# Fitting a minibinder to a head-tail adaptor protein

This site on the head-tail adaptor protein from Eubacteriales poses a mixed chemical problem. Leucines and aromatic rings on a helix and nearby strands lie among charged and polar groups, so a binder must cover greasy surface while leaving those groups a partner or access to water. The starting design is a helical minibinder of 67 residues.

Target sequence: MSSWEADLFALTYEDRMSVKRHVEKTDEETGISNFNESIPVLDNIPCALSQKNEPTIGGDFPSIISTHRIFARPENDIKAGDLISVKRFSRVYEFVASEPFYYVSHVEIPVEKKERL

Starting binder: DDEDEEIREFVQKLIQLFKRFAERDESEWVLEHIFRAARKAVPKVKGDEDLLAMLDEVEEALRRRRR

This is the structural model for those sequences.
């Protein structure tokens, strides 16, 4: 049962996200677990990528720190540690999710941008 | 004209959504996003001074919450 607020807010979702999740794989011979593998859990889901740029103060040169959050419909099951790719027009951005906040109208996902090699 | 009316209604609904979310103490991230979406749509609706005034009020409300 979706709310009219969720439907209206979703009309602002111009981005698309795809989500992968790490799975525990246990080596049957050694019993050692690892989380090296990931599986897709969501594909091409409407979302909104939000960015804030905040100035820093205290150095010889001012600098800007960017933080990011993603909004999507609340029925999307996101977990901390998820790997999220966001497509905006022709660009793709890669993130790692922190613990999401669920509201009636949406989920708000704090994310950290993955750095290049 | 019909497209202009649809856009006007959309912006008015977003402003209503902003006010409801602000009353529920939703994050500044959400409020800023709604405002930006509404402001992005307004240039497509020429000469609507009432919408512009409503958006100015929303912007002021957003500024107050940042303090």
């Amino acid at each position: 049962m979706s709310s009219w607020e969720a439907d209206l807010f979703a009309l602002t979702y111009e981005d698309r996200m795809s989500v992968k999740r790490h799975v525990e794989k246990t080596d049957e011979e050694t019993g050692i677990s690892n989380f090296n593998e990931s599986i897709p859990v969501l594909d091409n889901i409407p979302c909104a990528l939000s960015q804030k740029n905040e100035p820093t103060i205290g150095g010889d040169f001012p600098s800007i720190i960017s933080t990011h959050r993603i909004f999507a419909r609340p029925e999307n099951d996101i977990k901390a540690g998820d790997l999220i790719s966001v497509k905006r027009f022709s660009r793709v951005y890669e993130f790692v999710a922190s613990e999401p906040f669920y509201y009636v109208s949406h989920v708000e996902i704090p994310v950290e941008k993955k750095e290049r090699l | 004209d019909d497209e202009d009316e649809e856009i006007r209604e959309f912006v008015q609904k977003l402003i209503q959504l902003f006010k409801r979310f602000a009353e529920r103490d939703e994050s500044e991230w959400v409020l800023e996003h709604i405002f930006r979406a509404a402001r992005k749509a307004v240039p497509k609706v020429k000469g609507d001074e009432d919408l512009l005034a409503m958006l100015d009020e929303v912007e002021e409300a957003l500024r107050r919450r940042r303090r």

All structures and binding outcomes here are computed, not measured. Target residues are labelled as such; all others belong to the binder.

## K13E, E26D, E32L and I34D

In the starting design, our first running best, Lys13, Glu26 and Ile34 rest against target Leu8, Tyr103 and Phe9 respectively, while Glu32 grazes target Lys52. With these substitutions in place, the binder is predicted to fall far short of the running best.

No reliable pose emerges. A carboxylate at position 34, beside a phenyl ring, is a plausible culprit, but the effects cannot be separated.

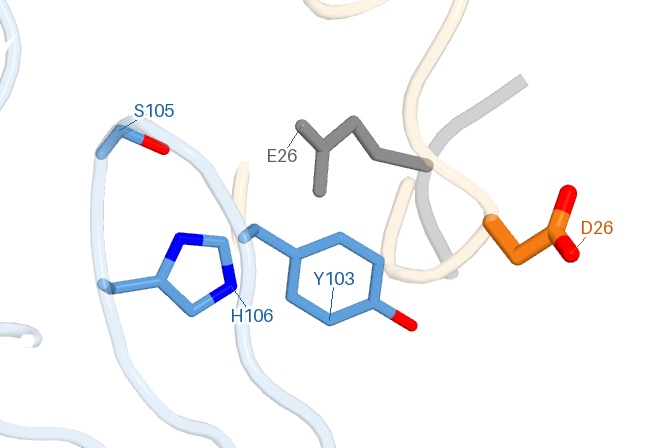
E26D near target Tyr103 and His106, with the old side chain gray, the new one orange and target residues blue. Throughout, dashed lines are the polar contacts of just the one model drawn; a bond that most other predictions lack is treated as absent in the text.

## R20E, F21A, S27L and K40F

Arg20 and Lys40 form salt bridges with target Glu5 and Glu14 respectively. Phe21 contacts target Glu5 and Ser105, and Ser27 hydrogen-bonds to target Glu108. In this mutant, predicted recognition of the target is much poorer.

Its placement is uncertain, perhaps because these target glutamates all lose partners at once.

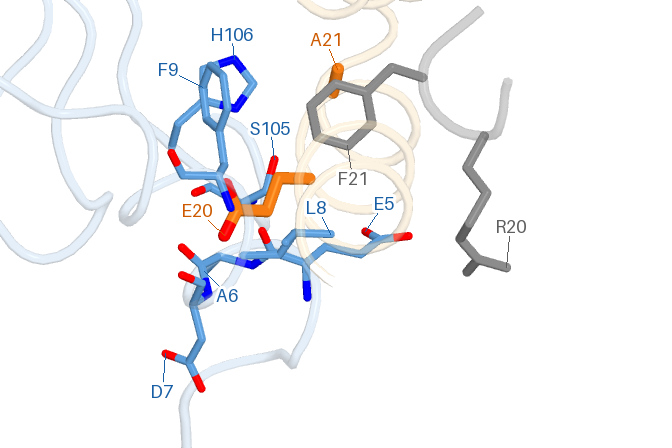
F21A and R20E near target Glu5, Phe9 and Ser105, overlaid on the earlier pose.

## V30L and K40R

Val30 nestles against target Phe71 and His106, while Lys40 pairs with target Glu14. The bottom line on V30L with K40R is much poorer predicted binding.

Leu30 additionally reaches target Phe9, but Arg40 loses the salt bridge despite keeping its charge. Crowding or the lost pairing could be responsible.

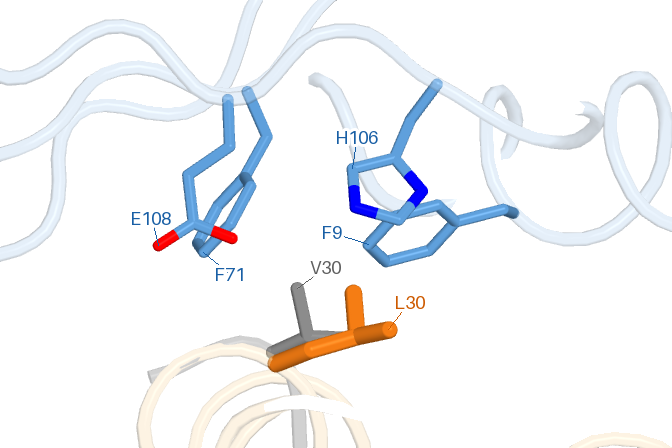
V30L among target Phe9, Phe71 and His106.

## E26H, W29A, I34L and R67H

Trp29 spreads across the target's strands, including target Ser50, Arg69 and Phe71. Glu26 meets target Tyr103, Ile34 meets target Phe9, and Arg67 has no steady partner. It would seem that these substitutions leave predicted affinity higher, and they are carried forward.

His26 and Leu34 keep the same neighbours, His67 stays free, and Ala29 only brushes the strands. Phe21 trades target Glu5 for target Phe9. Removing the bulky indole may let the helices settle better, though no substitution can be credited alone.

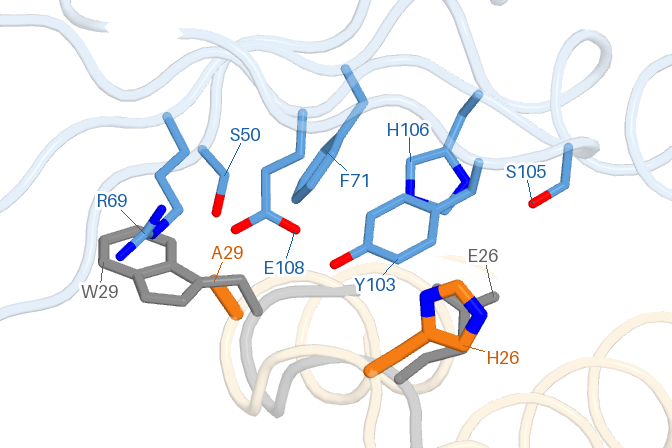
W29A and E26H near target Arg69, Phe71 and Tyr103.

## Q16L, H26K, E28Y and H33M

Gln16 grazes target Trp4, His26 touches target Tyr103, and Glu28 pairs with target Lys52. His33 lies against target Phe9 and Phe71 and hydrogen-bonds to target Thr12. Bearing these substitutions, the binder is expected to bind far less strongly.

No dependable pose results. One possible cause is that methionine cannot reproduce histidine's hydrogen bonding.

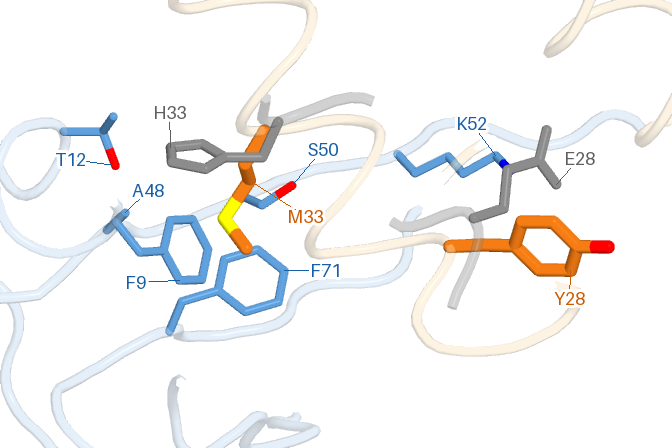
H33M and E28Y near target Thr12, Lys52 and Phe71, overlaid on the earlier pose.

## R20Q and A29V

Arg20 lies along target Trp4 and pairs with target Glu5; Ala29 skims the strands. With R20Q and A29V in place, the modelled binder greatly underperforms the running best.

Gln20 disengages, Val29 presses on target Arg69 and Phe71, and Leu14, Phe21 and His33 each lose contact with part of the site. The missing charge or added bulk may shift the binder.

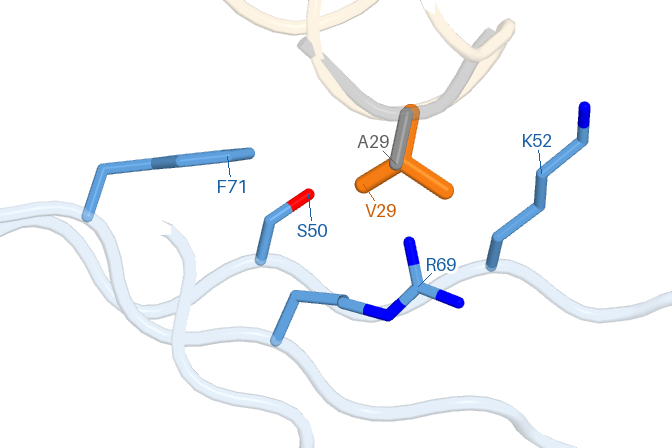
A29V beside target Arg69 and Phe71.

## F10Y and K13G

Phe10 covers target Leu8 and Leu11, and Lys13 also leans on target Leu8. In this mutant, predicted recognition is better, so both substitutions join the running best.

Tyr10 keeps both leucine contacts, while Gly13 hardly reaches the target. These contacts do not explain the gain.

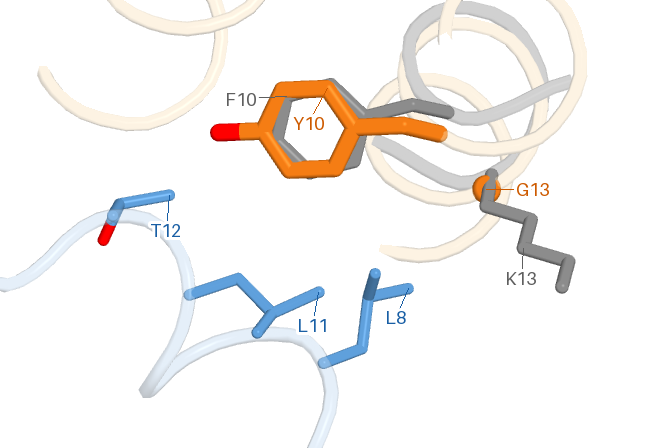
F10Y and K13G near target Leu8 and Leu11.

## L17N and V30I

Leu17 sits among target Trp4, Glu5, Leu8 and Phe9, and Val30 among target Phe9, Phe71 and His106. The computed verdict on this pair is much poorer binding.

Ile30 keeps its neighbours, but Asn17 only skims the target helix, and Leu14 loses target Leu8 and Thr12. A polar amide probably fills this largely greasy niche poorly, although Ile30 may contribute.

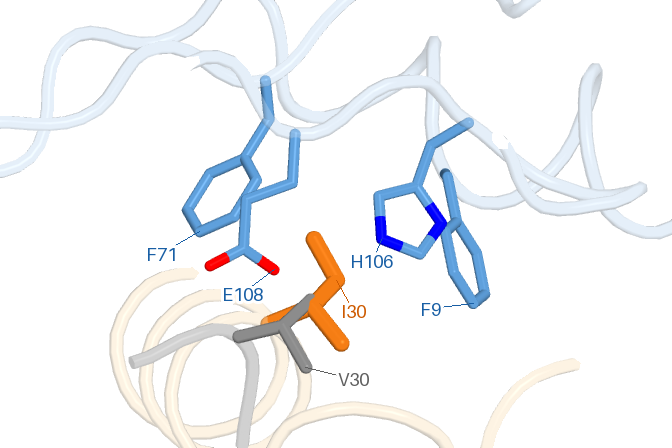
V30I among target Phe9, Phe71 and His106.

## D1S and D4Q

Asp1 and Asp4, at the binder's amino end, make no lasting target contact. It would seem that D1S and D4Q leave modelled affinity higher, and both are kept.

Neither new residue engages the target, though Glu32 now rests against target Lys52. Less negative charge might ease approach to the site's glutamates, but direct contacts offer no clear explanation.

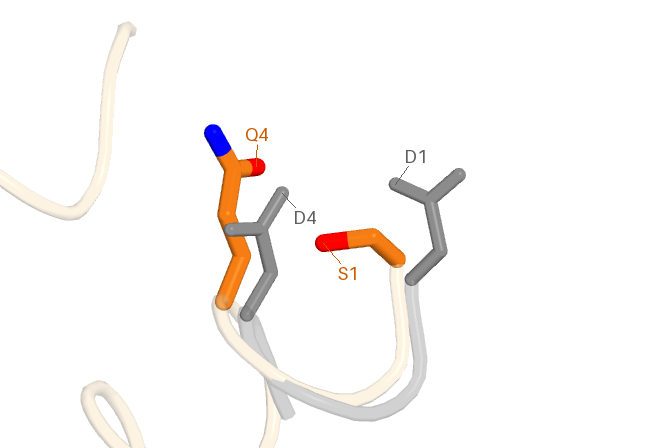
D1S and D4Q, with no target residue close enough to draw.

## R20Y and K40I

Arg20 and Lys40 still pair with target Glu5 and Glu14. Bearing R20Y and K40I, the binder is predicted to bind much less strongly.

Neither replacement finds a steady partner, and Arg24 also loses its bridge to target Glu5. A new hydrogen bond from Arg36 to target Ser50 apparently cannot offset the lost charge pairs.

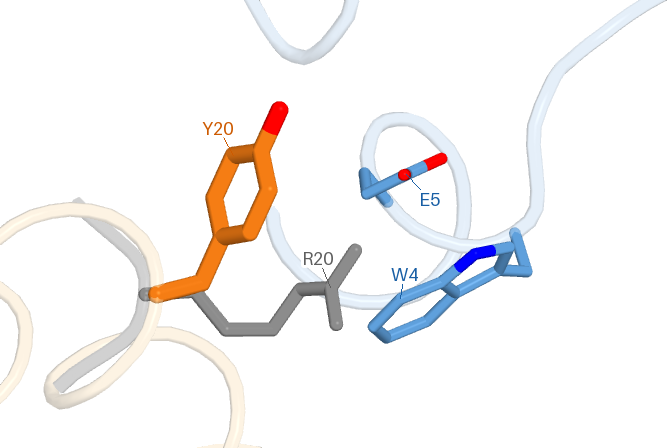
R20Y beside target Trp4 and Glu5.

## V30N and H33L

Val30 and His33 both contact target Phe9 and Phe71, and His33 hydrogen-bonds to target Thr12. With V30N and H33L in place, the binder is predicted to trail the running best by far.

The pose is unresolved. Leucine lacks histidine's ring and polar nitrogens, which may matter, as might burying the Asn30 amide.

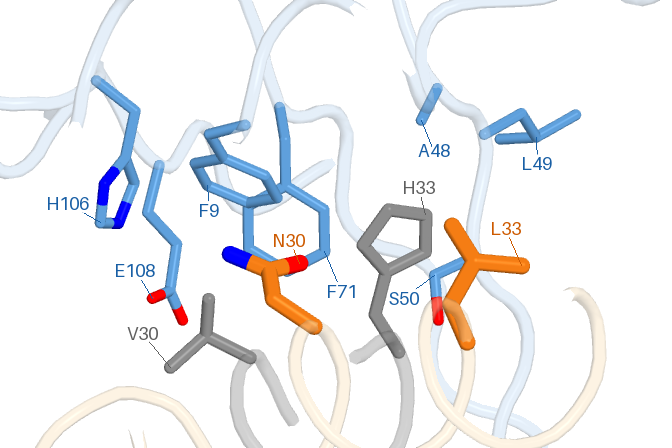
V30N and H33L near target Phe9 and Phe71, overlaid on the earlier pose.

## A29S and V30S

Ala29 now touches target Arg69, and Val30 meets target Phe9, Phe71 and His106. In the double serine mutant, predicted recognition is essentially intact, and the running best stays unchanged.

Ser29 hydrogen-bonds to target Arg69, while Ser30 retains only target Phe71. The new bond may compensate for reduced packing.

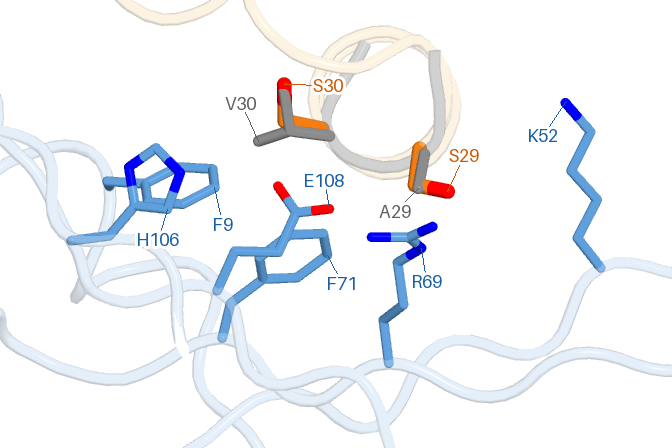
V30S and A29S near target Phe9, Arg69 and Phe71.

## L14E, L17A, H26Y and H33F

Leu14 and Leu17 cover the target helix around target Leu8, His26 meets target Tyr103, and His33 bonds to target Thr12. The bottom line here is far poorer predicted binding.

The binder cannot be placed confidently. Swapping one leucine for a charge and shortening the other plausibly undermines the hydrophobic face.

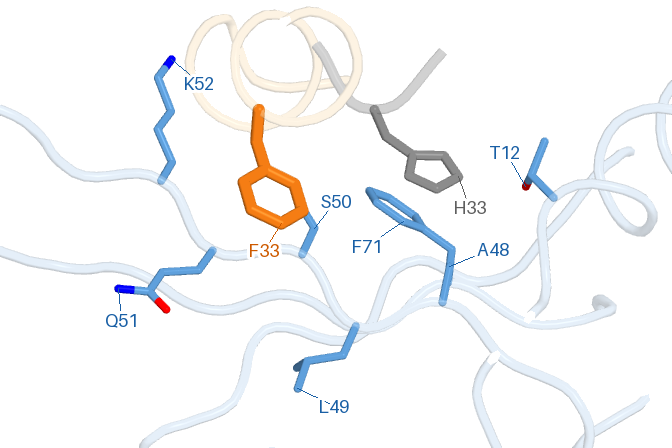
H33F near target Thr12 and Phe71, overlaid on the earlier pose.

## Y10Q and V30A

Tyr10 spans target Leu8 and Leu11; Val30 contacts the target's aromatic cluster. These substitutions would seem to leave computed affinity lower.

Gln10 keeps only target Leu11, and Ala30 only target Phe71. Since a small residue at 30 is tolerated in the serine pair, losing the ring is the likelier cause.

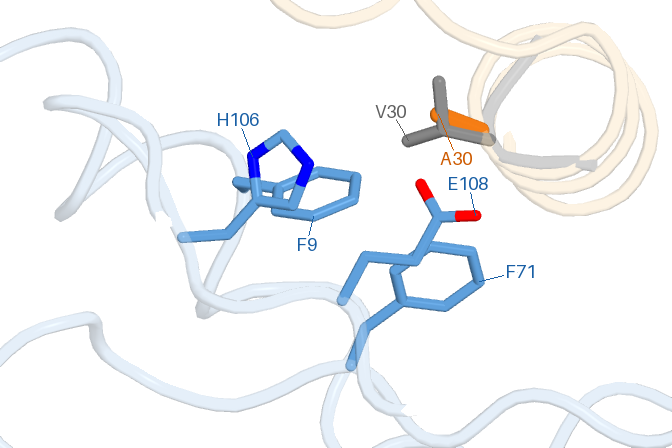
V30A among target Phe9, Phe71 and His106.

## Y10M and A37I

Tyr10 covers target Leu8 and Leu11, and Ala37 sits against target Thr12. Bearing Y10M and A37I, the binder is expected to bind much less strongly.

Met10 misses target Leu8, while Ile37 still meets target Thr12. A flexible chain may replace a ring poorly, and bulk at 37 could add strain.

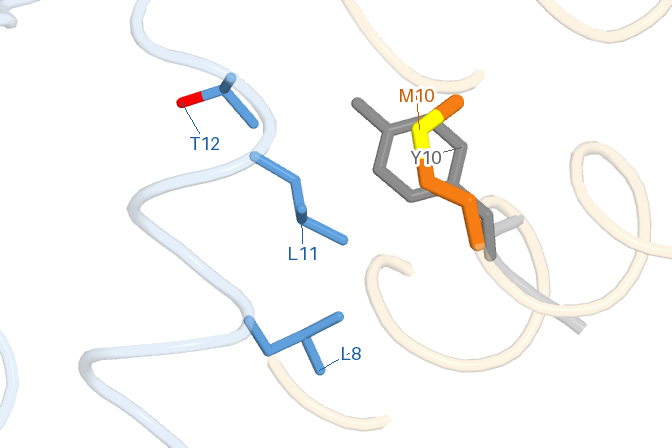
Y10M near target Leu8, Leu11 and Thr12.

## Y10I and A29S

Tyr10 lies over the same target leucines, and Ala29 touches target Arg69. With Y10I and A29S in place, the modelled binder falls far behind the running best.

Ile10 also misses target Leu8, and Ser29 makes no hydrogen bond to the target this time. Hydrophobicity alone seems insufficient at position 10.

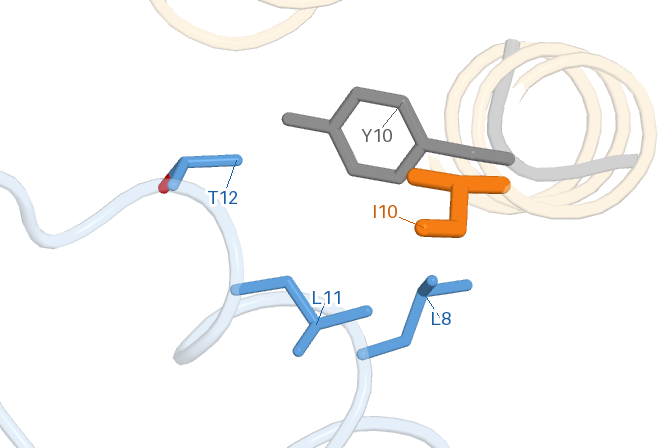
Y10I near target Leu8 and Leu11.

## L17I and E32W

Leu17 fits against the target helix, and Glu32 forms a salt bridge with target Lys52. In this mutant, predicted recognition is far poorer.

Ile17 keeps leucine's neighbours, but Trp32 merely grazes target Lys52, and Arg24 parts from target Glu5. Lost charge pairs or altered branching at 17 could explain this.

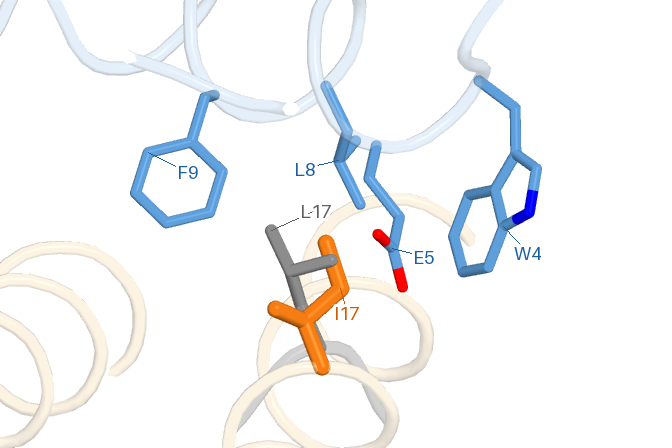
L17I among target Trp4, Glu5, Leu8 and Phe9.

## L17Q and R24G

Leu17 contacts target Trp4, Glu5, Leu8 and Phe9, while Arg24 pairs with target Glu5. The computed verdict on L17Q with R24G is much poorer binding.

No trustworthy pose remains. Glutamine brings polarity to a greasy patch, while glycine removes a charge and may loosen the binder's helix.

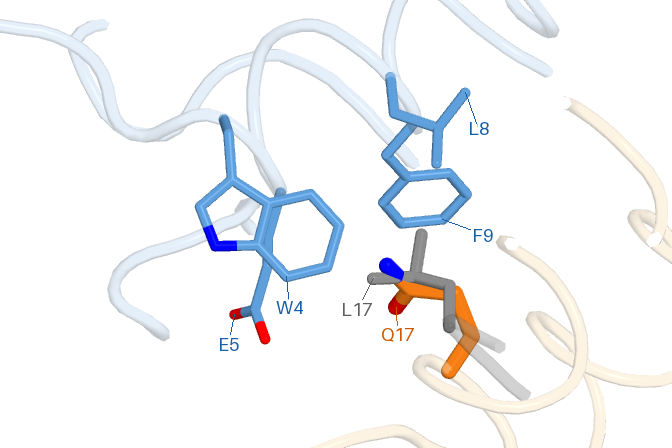
L17Q near target Trp4, Glu5, Leu8 and Phe9, overlaid on the earlier pose.

## What this target wants from a binder

The best design carries D1S, D4Q, F10Y, K13G, E26H, W29A, I34L and R67H. It has a confidently modelled interface and is predicted to bind far better than the start.

Final binder: SDEQEEIREYVQGLIQLFKRFAERDHSEAVLEHLFRAARKAVPKVKGDEDLLAMLDEVEEALRRRRH

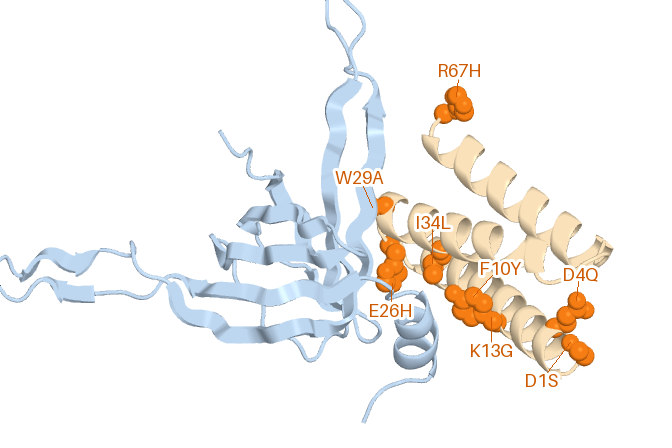
The final complex, with the target pale blue, the binder pale orange and substituted side chains as orange spheres.

Because substitutions always come in groups here, preferences at single positions remain inferences. The predictions favor a hydrophobic first helix facing target Leu8 and Phe9, with an aromatic ring at 10, leucines at 14 and 17, and Phe21. On the second helix they favor small residues at 29 and 37, nothing larger than valine at 30, Leu34 against target Phe9, and His33 combining aromatic packing with a hydrogen bond to target Thr12.

Around this core, they favor complementary charges: Arg20 and Arg24 for target Glu5, Lys40 for target Glu14, and Glu32 for target Lys52. They argue against breaking those pairs, putting polar groups at 14, 17 or 34, or adding bulk against the target's strands merely to gain contact.